The target is a WW domain-containing protein from Hymenobacter, possibly just one domain of it.

Target sequence: MRKRLSPPPYSPEIATQLTAFWQGVATLELKYDTYFTSTPSRRSQWQEPQPSTLTENLVLQCTKAPVRLSLHPHLPEEIAQETRALFQQLFGA

Starting nanobody, numbered sequentially along the chain: QVQLQESGGGLVQPGGSLRLSCAASGRISSTDAVSWFRQAPGKEREFVATANLNGFLRFYADSVQGRFTVSRDNAKNTVYLQMNSLKPEDTAVYYCAIVQRDASGRAYAYWGQGTQVTVSS

In silico complex, binder last:
């Protein structure tokens, strides 16, 4: 059995906050679906391009406290600001 | 497979109130977000509000902040949109949607059929 390199489990509060964050990300992808459906994924195959996602435009570093958010610099500022606001709502500052 | 049904729309005077319901059935989780969108004639669909069924996630469009409130009844798998201080600009068909992800991480929405809200004197 391969040993998994993973962090200790989060508290139940952090796990709840992460679940809510990922649902908020999905909601923002829906809110901004015109942008995401018209912008090819950076991970698209050459022959079958896929729409981009907000998920692929962010990194959530959740293996250590505090949880940290990084956004891709090409993400439109309106979407970036709302994503940061979602993060602040759930993880504070 | 998720089915959503909105209800509670109608005609109301400016300054009035309505409460919309979005009843969900099918495969849903208490962490799934239910979102409200609206579309007026000749305009693009506009985000209104979101909440998940466990109540942990809530956020609102700036245009409705302070006037609209999302609530839920977990026993009925129903999310409500309480709309107060209604303005003619709130006139639209209101839709609820649930967003879920497939194995590739792509978000998909299941939509209700919509309920008409008309704010007019």
């Amino acid at each position: 059995m391969r040993k998994r390199l993973s962090p200790p489990p989060y508290s139940p509060e952090i796990a709840t906050q992460l679940t809510a964050f990922w649902q908020g990300v999905a909601t923002l992808e829906l809110k901004y679906d015109t942008y995401f459906t018209s912008t090819p994924s950076r991970r698209s195959q050459w022959q079958e391009p896929q729409p981009s996602t907000l998920t692929e435009n962010l990194v959530l570093q959740c293996t250590k406290a505090p949880v940290r958010l990084s956004l891709h610099p090409h993400l439109p500022e309106e979407i970036a600001q709302e994503t940061r606001a979602l993060f602040q709502q759930l993880f504070g500052a | 497979q998720v089915q959503l049904q909105e209800s509670g729309g109608g005609l109301v005077q400016p300054g009035g109130s309505l409460r919309l319901s979005c009843a969900a059935s099918g495969r849903i989780s208490s962490t799934d977000a239910v979102s409200w969108f609206r579309q007026a004639p000749g305009k693009e669909r506009e985000f209104v509000a979101t909440a998940n069924l466990n109540g942990f996630l809530r956020f609102y469009a700036d245009s409705v902040q302070g006037r609209f409130t999302v609530s839920r009844d977990n026993a009925k798998n129903t999310v409500y949109l309480q709309m107060n201080s209604l303005k003619p600009e709130d006139t639209a068909v209101y839709y609820c949607a649930i967003v879920q992800r497939d194995a590739s991480g792509r978000a998909y929405a299941y939509w209700g059929q919509g309920t008409q809200v008309t704010v007019s004197s």

Every structure here, and every gain, loss or tie in binding, is computed rather than measured.

## Candidate 1: A33L

We begin with A33L in the binder's CDR1, where Ala33 only grazes the target's Gln23. This candidate is expected to be a weaker binder than the starting design, which remains our reference. The model cannot place it on the target with confidence. Perhaps leucine needs more room than this site offers.

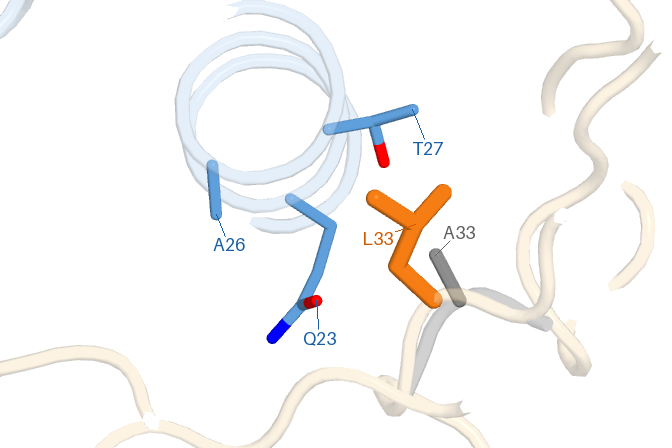
A33L laid onto the reference pose near target Gln23, Ala26 and Thr27, with the old side chain gray, the new one orange and target residues blue. The close-ups each come from a single predicted structure, whose polar contacts are dashed; the description keeps to bonds found in a majority of the models.

## Candidate 2: A33P

A33P replaces the same alanine, beside target Gln23, with proline. Again we expect a weaker binder, and the reference stays. No reliable pose emerges. Proline restricts the backbone and removes its amide hydrogen, so the site may be sensitive to backbone shape as well as bulk.

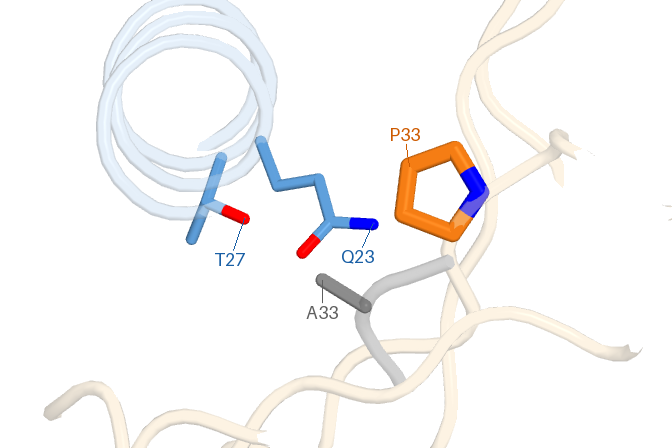
A33P with target Gln23 and Thr27.

## Candidate 3: S35G

Nearby in CDR1, Ser35 lightly brushes the target's Thr27, and S35G removes its side chain. Binding is expected to be weaker, so serine stays. The candidate has no convincing placement on the target. Glycine gives up a hydroxyl and loosens the backbone, which might unsettle the binding face.

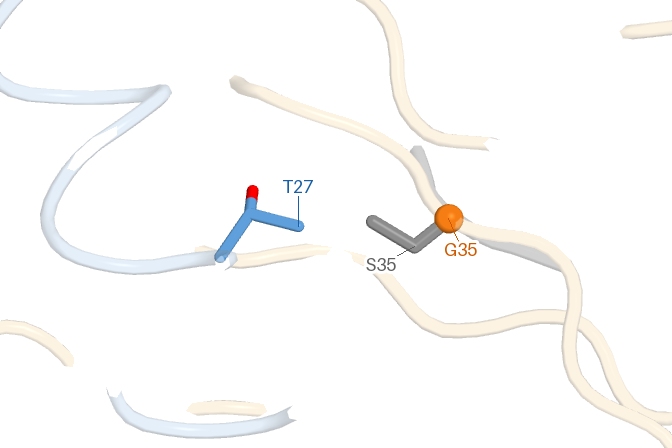
S35G laid onto the reference pose beside target Thr27.

## Candidate 4: R106K

In CDR3, Arg106 rests against the target's Pro51. R106K keeps the positive charge on a slimmer side chain. The candidate is expected to bind about as well as the reference and is not adopted. Lys106 makes no lasting contact, and binder Phe47 leaves target Thr27. Apparently the contact with Pro51 contributes little.

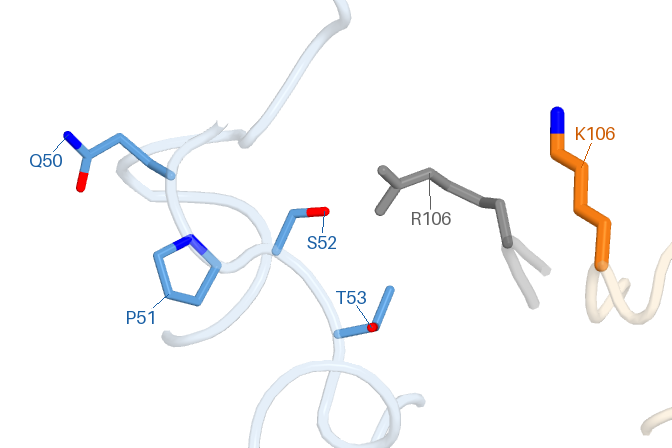
R106K with target Gln50, Pro51, Ser52 and Thr53.

## Candidate 5: F56L

Now to CDR2, where Phe56 lies against the target's Thr16 and Gln17. F56L trades its ring for a branched aliphatic chain. Expected binding is essentially unchanged, and the reference stands.

Leu56 keeps only Thr16. Binder Leu57 gains target Gly24 but loses Leu90, while binder Phe47 and Val99 lose target Thr27 and Leu30, respectively. The aromatic ring seems dispensable.

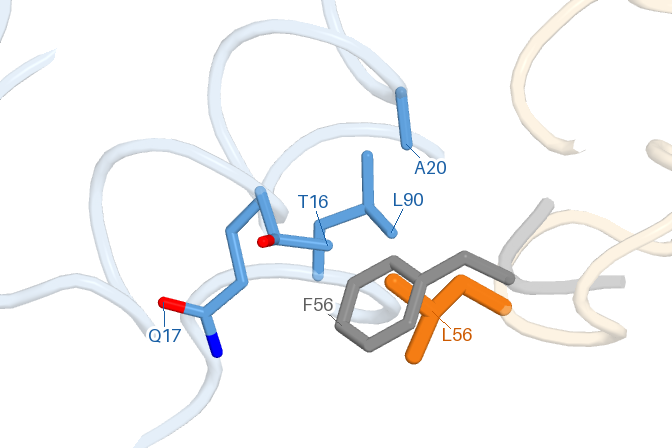
F56L with target Thr16, Gln17, Ala20 and Leu90.

## Candidate 6: N52T

Also in CDR2, Asn52 just reaches the target's Ala20. N52T introduces a shorter, beta-branched polar residue. This candidate is expected to be a stronger binder, and it becomes the reference.

Thr52 itself only skims target Gln23, but binder Val99 gains a backbone hydrogen bond to that glutamine. Meanwhile, binder Phe47 loses target Thr27, Phe56 loses Gln17, and Val99 loses Leu30. The benefit may be indirect, with threonine adjusting how the loops sit against the target's helix.

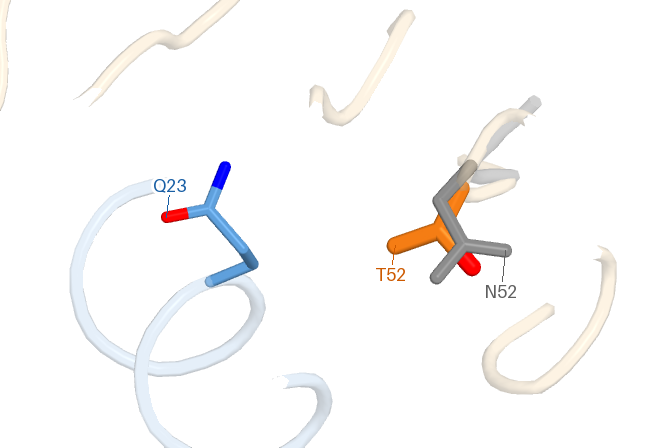
N52T near target Gln23, with the old binder laid onto the new pose.

## Candidate 7: L57V

In our current reference, CDR2's Leu57 nestles against the target's Leu86 and Leu90. L57V shortens it by one carbon. The expected result is a much weaker binder, so we keep leucine. No dependable pose is found. Valine is still hydrophobic, but it probably lacks the reach to meet those target leucines.

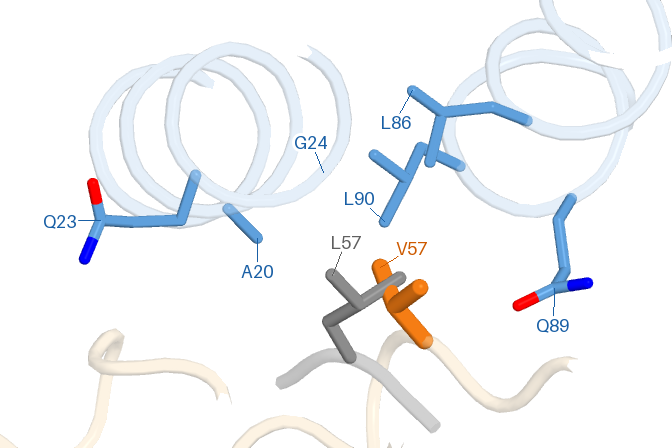
L57V with target Gly24, Leu86, Gln89 and Leu90.

## Candidate 8: F56V

Next door, the binder's Phe56 now contacts only target Thr16, and F56V makes it considerably smaller. We expect a stronger binder from this substitution, and it joins N52T in the reference.

The pose shifts, and Val56 meets both Thr16 and Ala20 of the target. A salt bridge between binder Arg45 and target Asp33 disappears. A compact hydrophobic group may sit more snugly against these small helical residues than phenylalanine or leucine does, although leucine was tried before Thr52 was present.

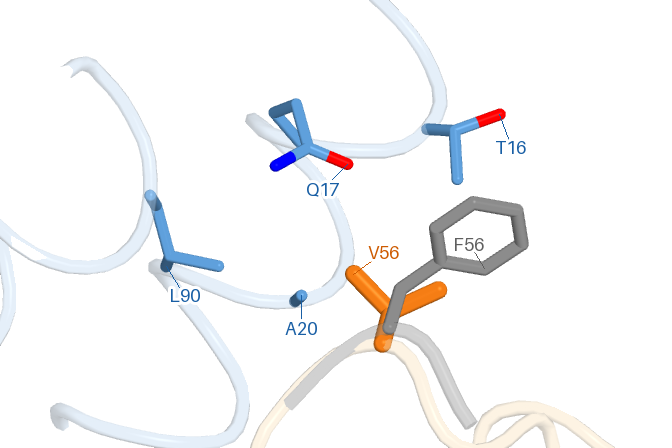
F56V with target Thr16, Gln17, Ala20 and Leu90.

## Candidate 9: V99H

Val99 in CDR3 makes that backbone hydrogen bond to the target's Gln23. V99H gives it a larger, polar ring. In expected binding this is a tie, so valine is retained.

The binder repositions, with His99 lying against target Thr27 and Leu30. Binder Ala33 gains contact with target Gln23 and Phe47 regains Thr27, but the hydrogen bonds to Gln23 from position 99 and binder Arg101 are gone. New packing plausibly offsets lost hydrogen bonding.

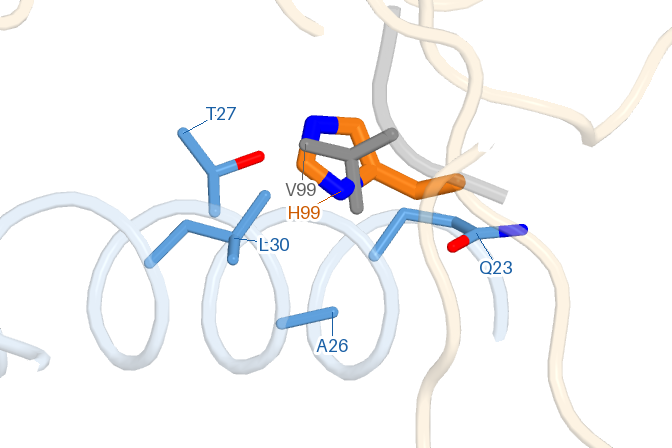
V99H with target Gln23, Ala26, Thr27 and Leu30.

## Candidate 10: L57Y

L57Y puts a large aromatic group where binder Leu57 meets the target's Leu86 and Leu90. The candidate is expected to be a weaker binder, and we set it aside.

In an altered pose, Tyr57 touches target Gly24, Leu86 and Gln89, but not Leu90. Binder Arg45 recovers its salt bridge to target Asp33, and Val99 gains Ala26. However, binder Phe59 loses target Thr27 and Leu28, and Thr31 loses a backbone hydrogen bond to Gln23. The ring seems to fit only at its neighbors' expense.

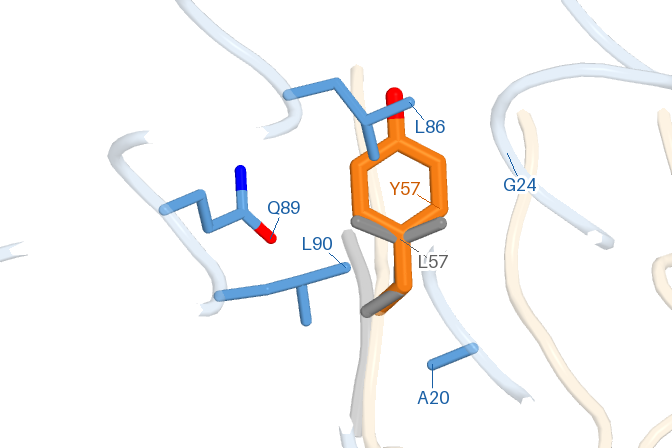
L57Y with target Gly24, Leu86, Gln89 and Leu90.

## Candidate 11: A33I

Back in CDR1, Ala33 now sits in faint contact with the target's Gln23 and Thr27. A33I adds branched hydrophobic bulk. Much weaker binding is expected, and the reference holds. As with leucine and proline, the model finds no trustworthy pose. Alanine's light contact may reflect a tight space that only a small side chain fits.

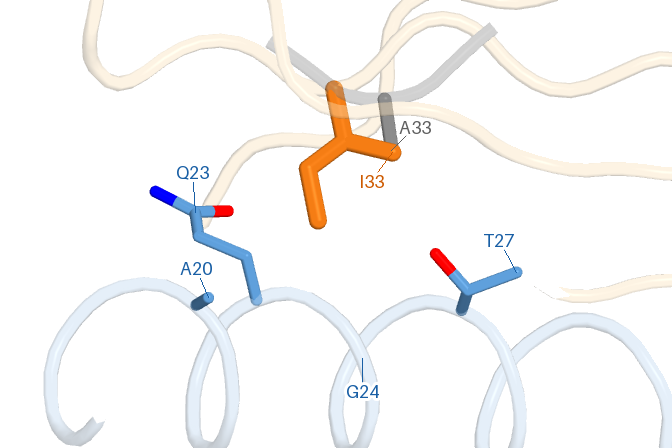
A33I with target Ala20, Gln23, Gly24 and Thr27.

## Candidate 12: S35Y

S35Y keeps a hydroxyl but mounts it on a ring, where binder Ser35 grazes the target's Thr27. We expect a far weaker binder and do not carry it forward. Its placement is uncertain. Tyrosine probably crowds the target's helix or the binder's own neighboring side chains.

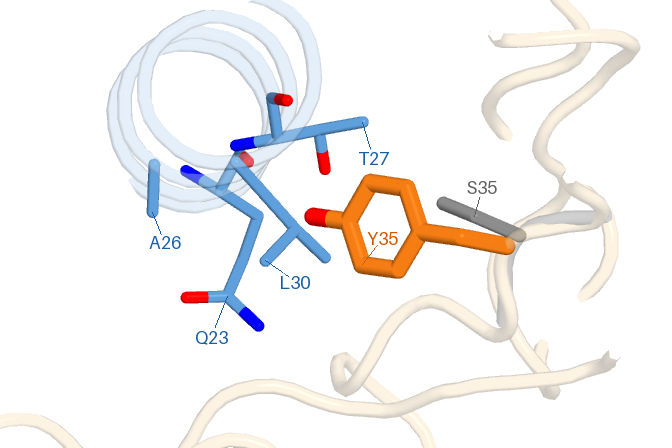
S35Y laid onto the reference pose near target Gln23, Ala26, Thr27 and Leu30.

## Candidate 13: R106T

By this point, CDR3's Arg106 has no persistent contact with the target. R106T removes its length and charge. The candidate is expected to be neither a stronger nor a weaker binder, so arginine stays. Thr106 is equally unengaged, though binder Arg45 regains its salt bridge to target Asp33. Together with the lysine result, this suggests a tolerant, peripheral position.

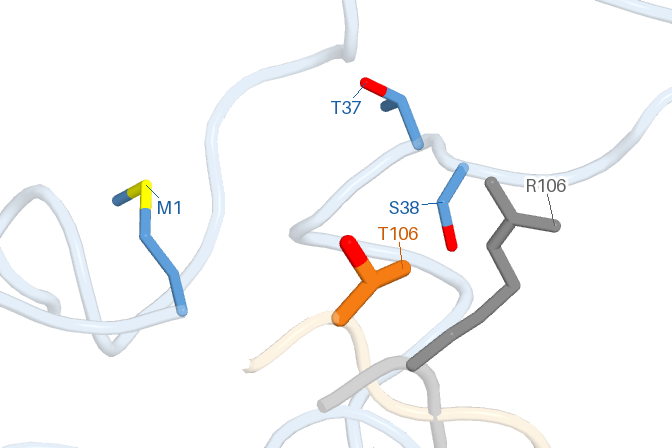
R106T with target Met1, Thr37 and Ser38.

## Candidate 14: L57P

With L57P, proline replaces the CDR2 leucine that lies against target Leu86 and Leu90. This is expected to be a much weaker binder, leaving the reference unchanged. The model settles on no clear pose. Proline likely falls short of the target's leucines and may also distort the loop.

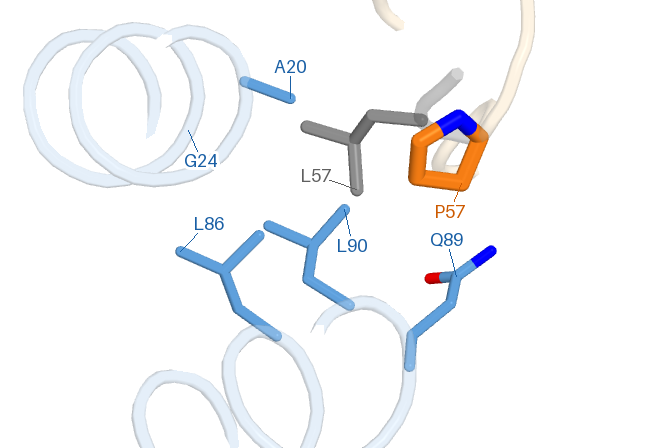
L57P with target Ala20, Gly24, Leu86 and Leu90.

## Candidate 15: S35F

S35F places a nonpolar ring at binder Ser35, at the edge of target Thr27. Expected binding falls sharply, and serine is kept. There is no credible pose to inspect. Since glycine and both aromatics fare worse, the site seems to need a small side chain, possibly serine's hydroxyl in particular.

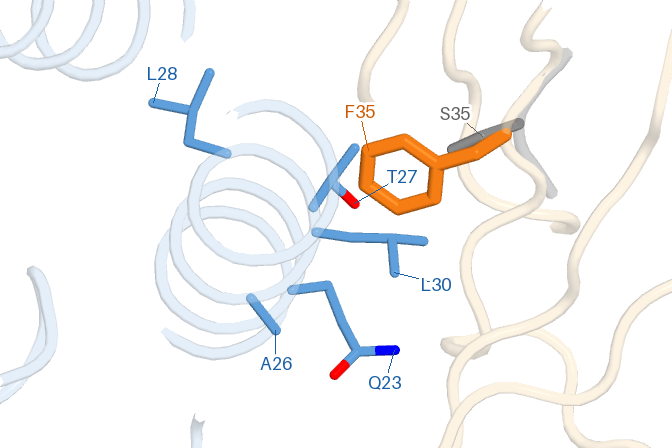
S35F laid onto the reference pose near target Gln23, Thr27, Leu28 and Leu30.

## Candidate 16: L57E

L57E brings a negative charge to binder position 57, where leucine contacts target Leu86 and Leu90. A far weaker binder is expected, so the reference stays. The complex cannot be modelled with confidence. Glutamate has the length, but shedding water from a carboxylate to sit against leucines is probably too costly.

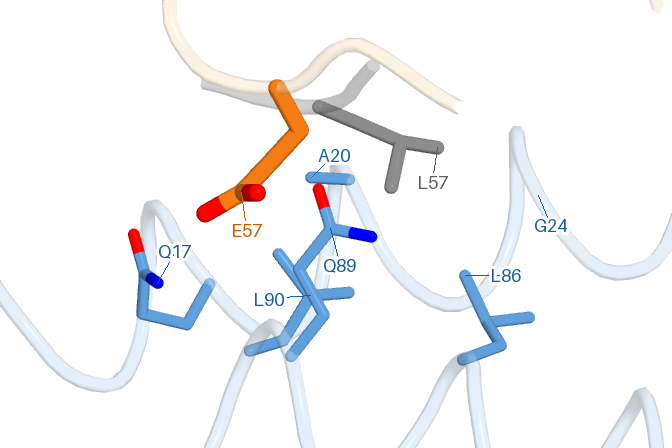
L57E laid onto the reference pose near target Gly24, Leu86, Gln89 and Leu90.

## Candidate 17: L57N

L57N offers the same target leucines an uncharged amide, roughly the size and shape of binder Leu57. This too is expected to be a much weaker binder and is dropped. Again no reliable pose appears. Taken together, the substitutions here suggest that the site needs both leucine's shape and its hydrophobicity.

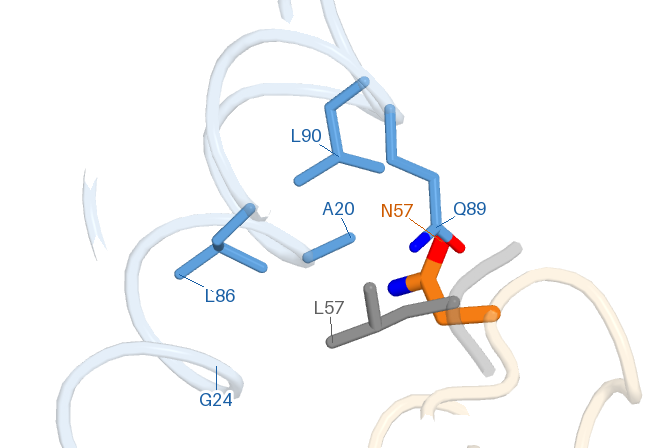
L57N laid onto the reference pose near target Ala20, Gly24, Leu86 and Leu90.

## Candidate 18: A107K

In CDR3, Ala107 makes only glancing contact with the target's Ala26. A107K supplies a long, positively charged side chain. The candidate is expected to be a stronger binder and becomes the reference.

The pose moves, and Lys107 forms a salt bridge with target Glu29. Binder Val99 trades its backbone hydrogen bond to target Gln23 for packing against Ala26 and Leu30. Binder Arg101 loses its packing against target Trp22 and its hydrogen bond to that residue's backbone. The new charge pair is a likely source of the gain, perhaps helped by Val99's repacking.

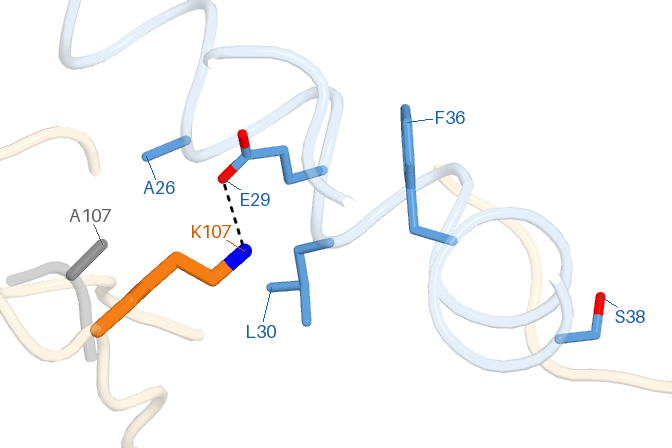
A107K with target Ala26, Glu29, Leu30 and Phe36.

## The design and its target

The best design overall carries N52T, F56V and A107K. It is expected to be a much stronger binder than the starting nanobody, although its modelled interface is only moderately confident.

Final sequence: QVQLQESGGGLVQPGGSLRLSCAASGRISSTDAVSWFRQAPGKEREFVATATLNGVLRFYADSVQGRFTVSRDNAKNTVYLQMNSLKPEDTAVYYCAIVQRDASGRKYAYWGQGTQVTVSS

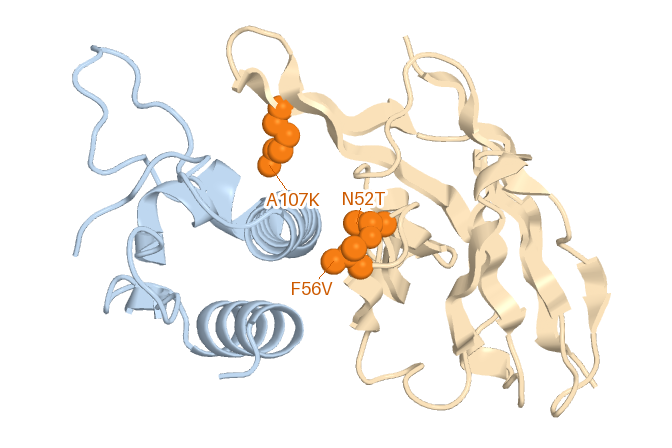
The whole final complex, with the target pale blue, the binder pale orange and the side chains that differ from the start as orange spheres.

So what do the predictions favor against this target? They favor a largely hydrophobic face covering the helical stretch from target Thr16 to Lys31 and reaching across to Leu86 and Leu90. Those target leucines are best met by leucine at binder position 57. Beside it, the predictions prefer compact valine at 56, against target Thr16 and Ala20, and threonine at 52. At binder position 107 they favor lysine, a positive charge that reaches target Glu29.

In the middle of the interface, binder Val99 covers target Ala26 and Leu30, with histidine an even trade when tried. Other contacts persist but are untested by substitution. Binder Phe59 meets target Thr27 and Leu28, Thr50 meets Thr27, and Thr31 meets Thr19. The framework's Phe37, Phe47 and Trp111 together cover target Leu30 and Lys31, while binder Arg58 makes a backbone hydrogen bond to target Gln89.

Binder position 106 appears to matter little. The predictions favor keeping small Ala33 and Ser35 in the binder, however light their contacts look. They argue against bulk at either site, proline at 33, glycine at 35, and shorter, polar, charged or aromatic replacements for Leu57.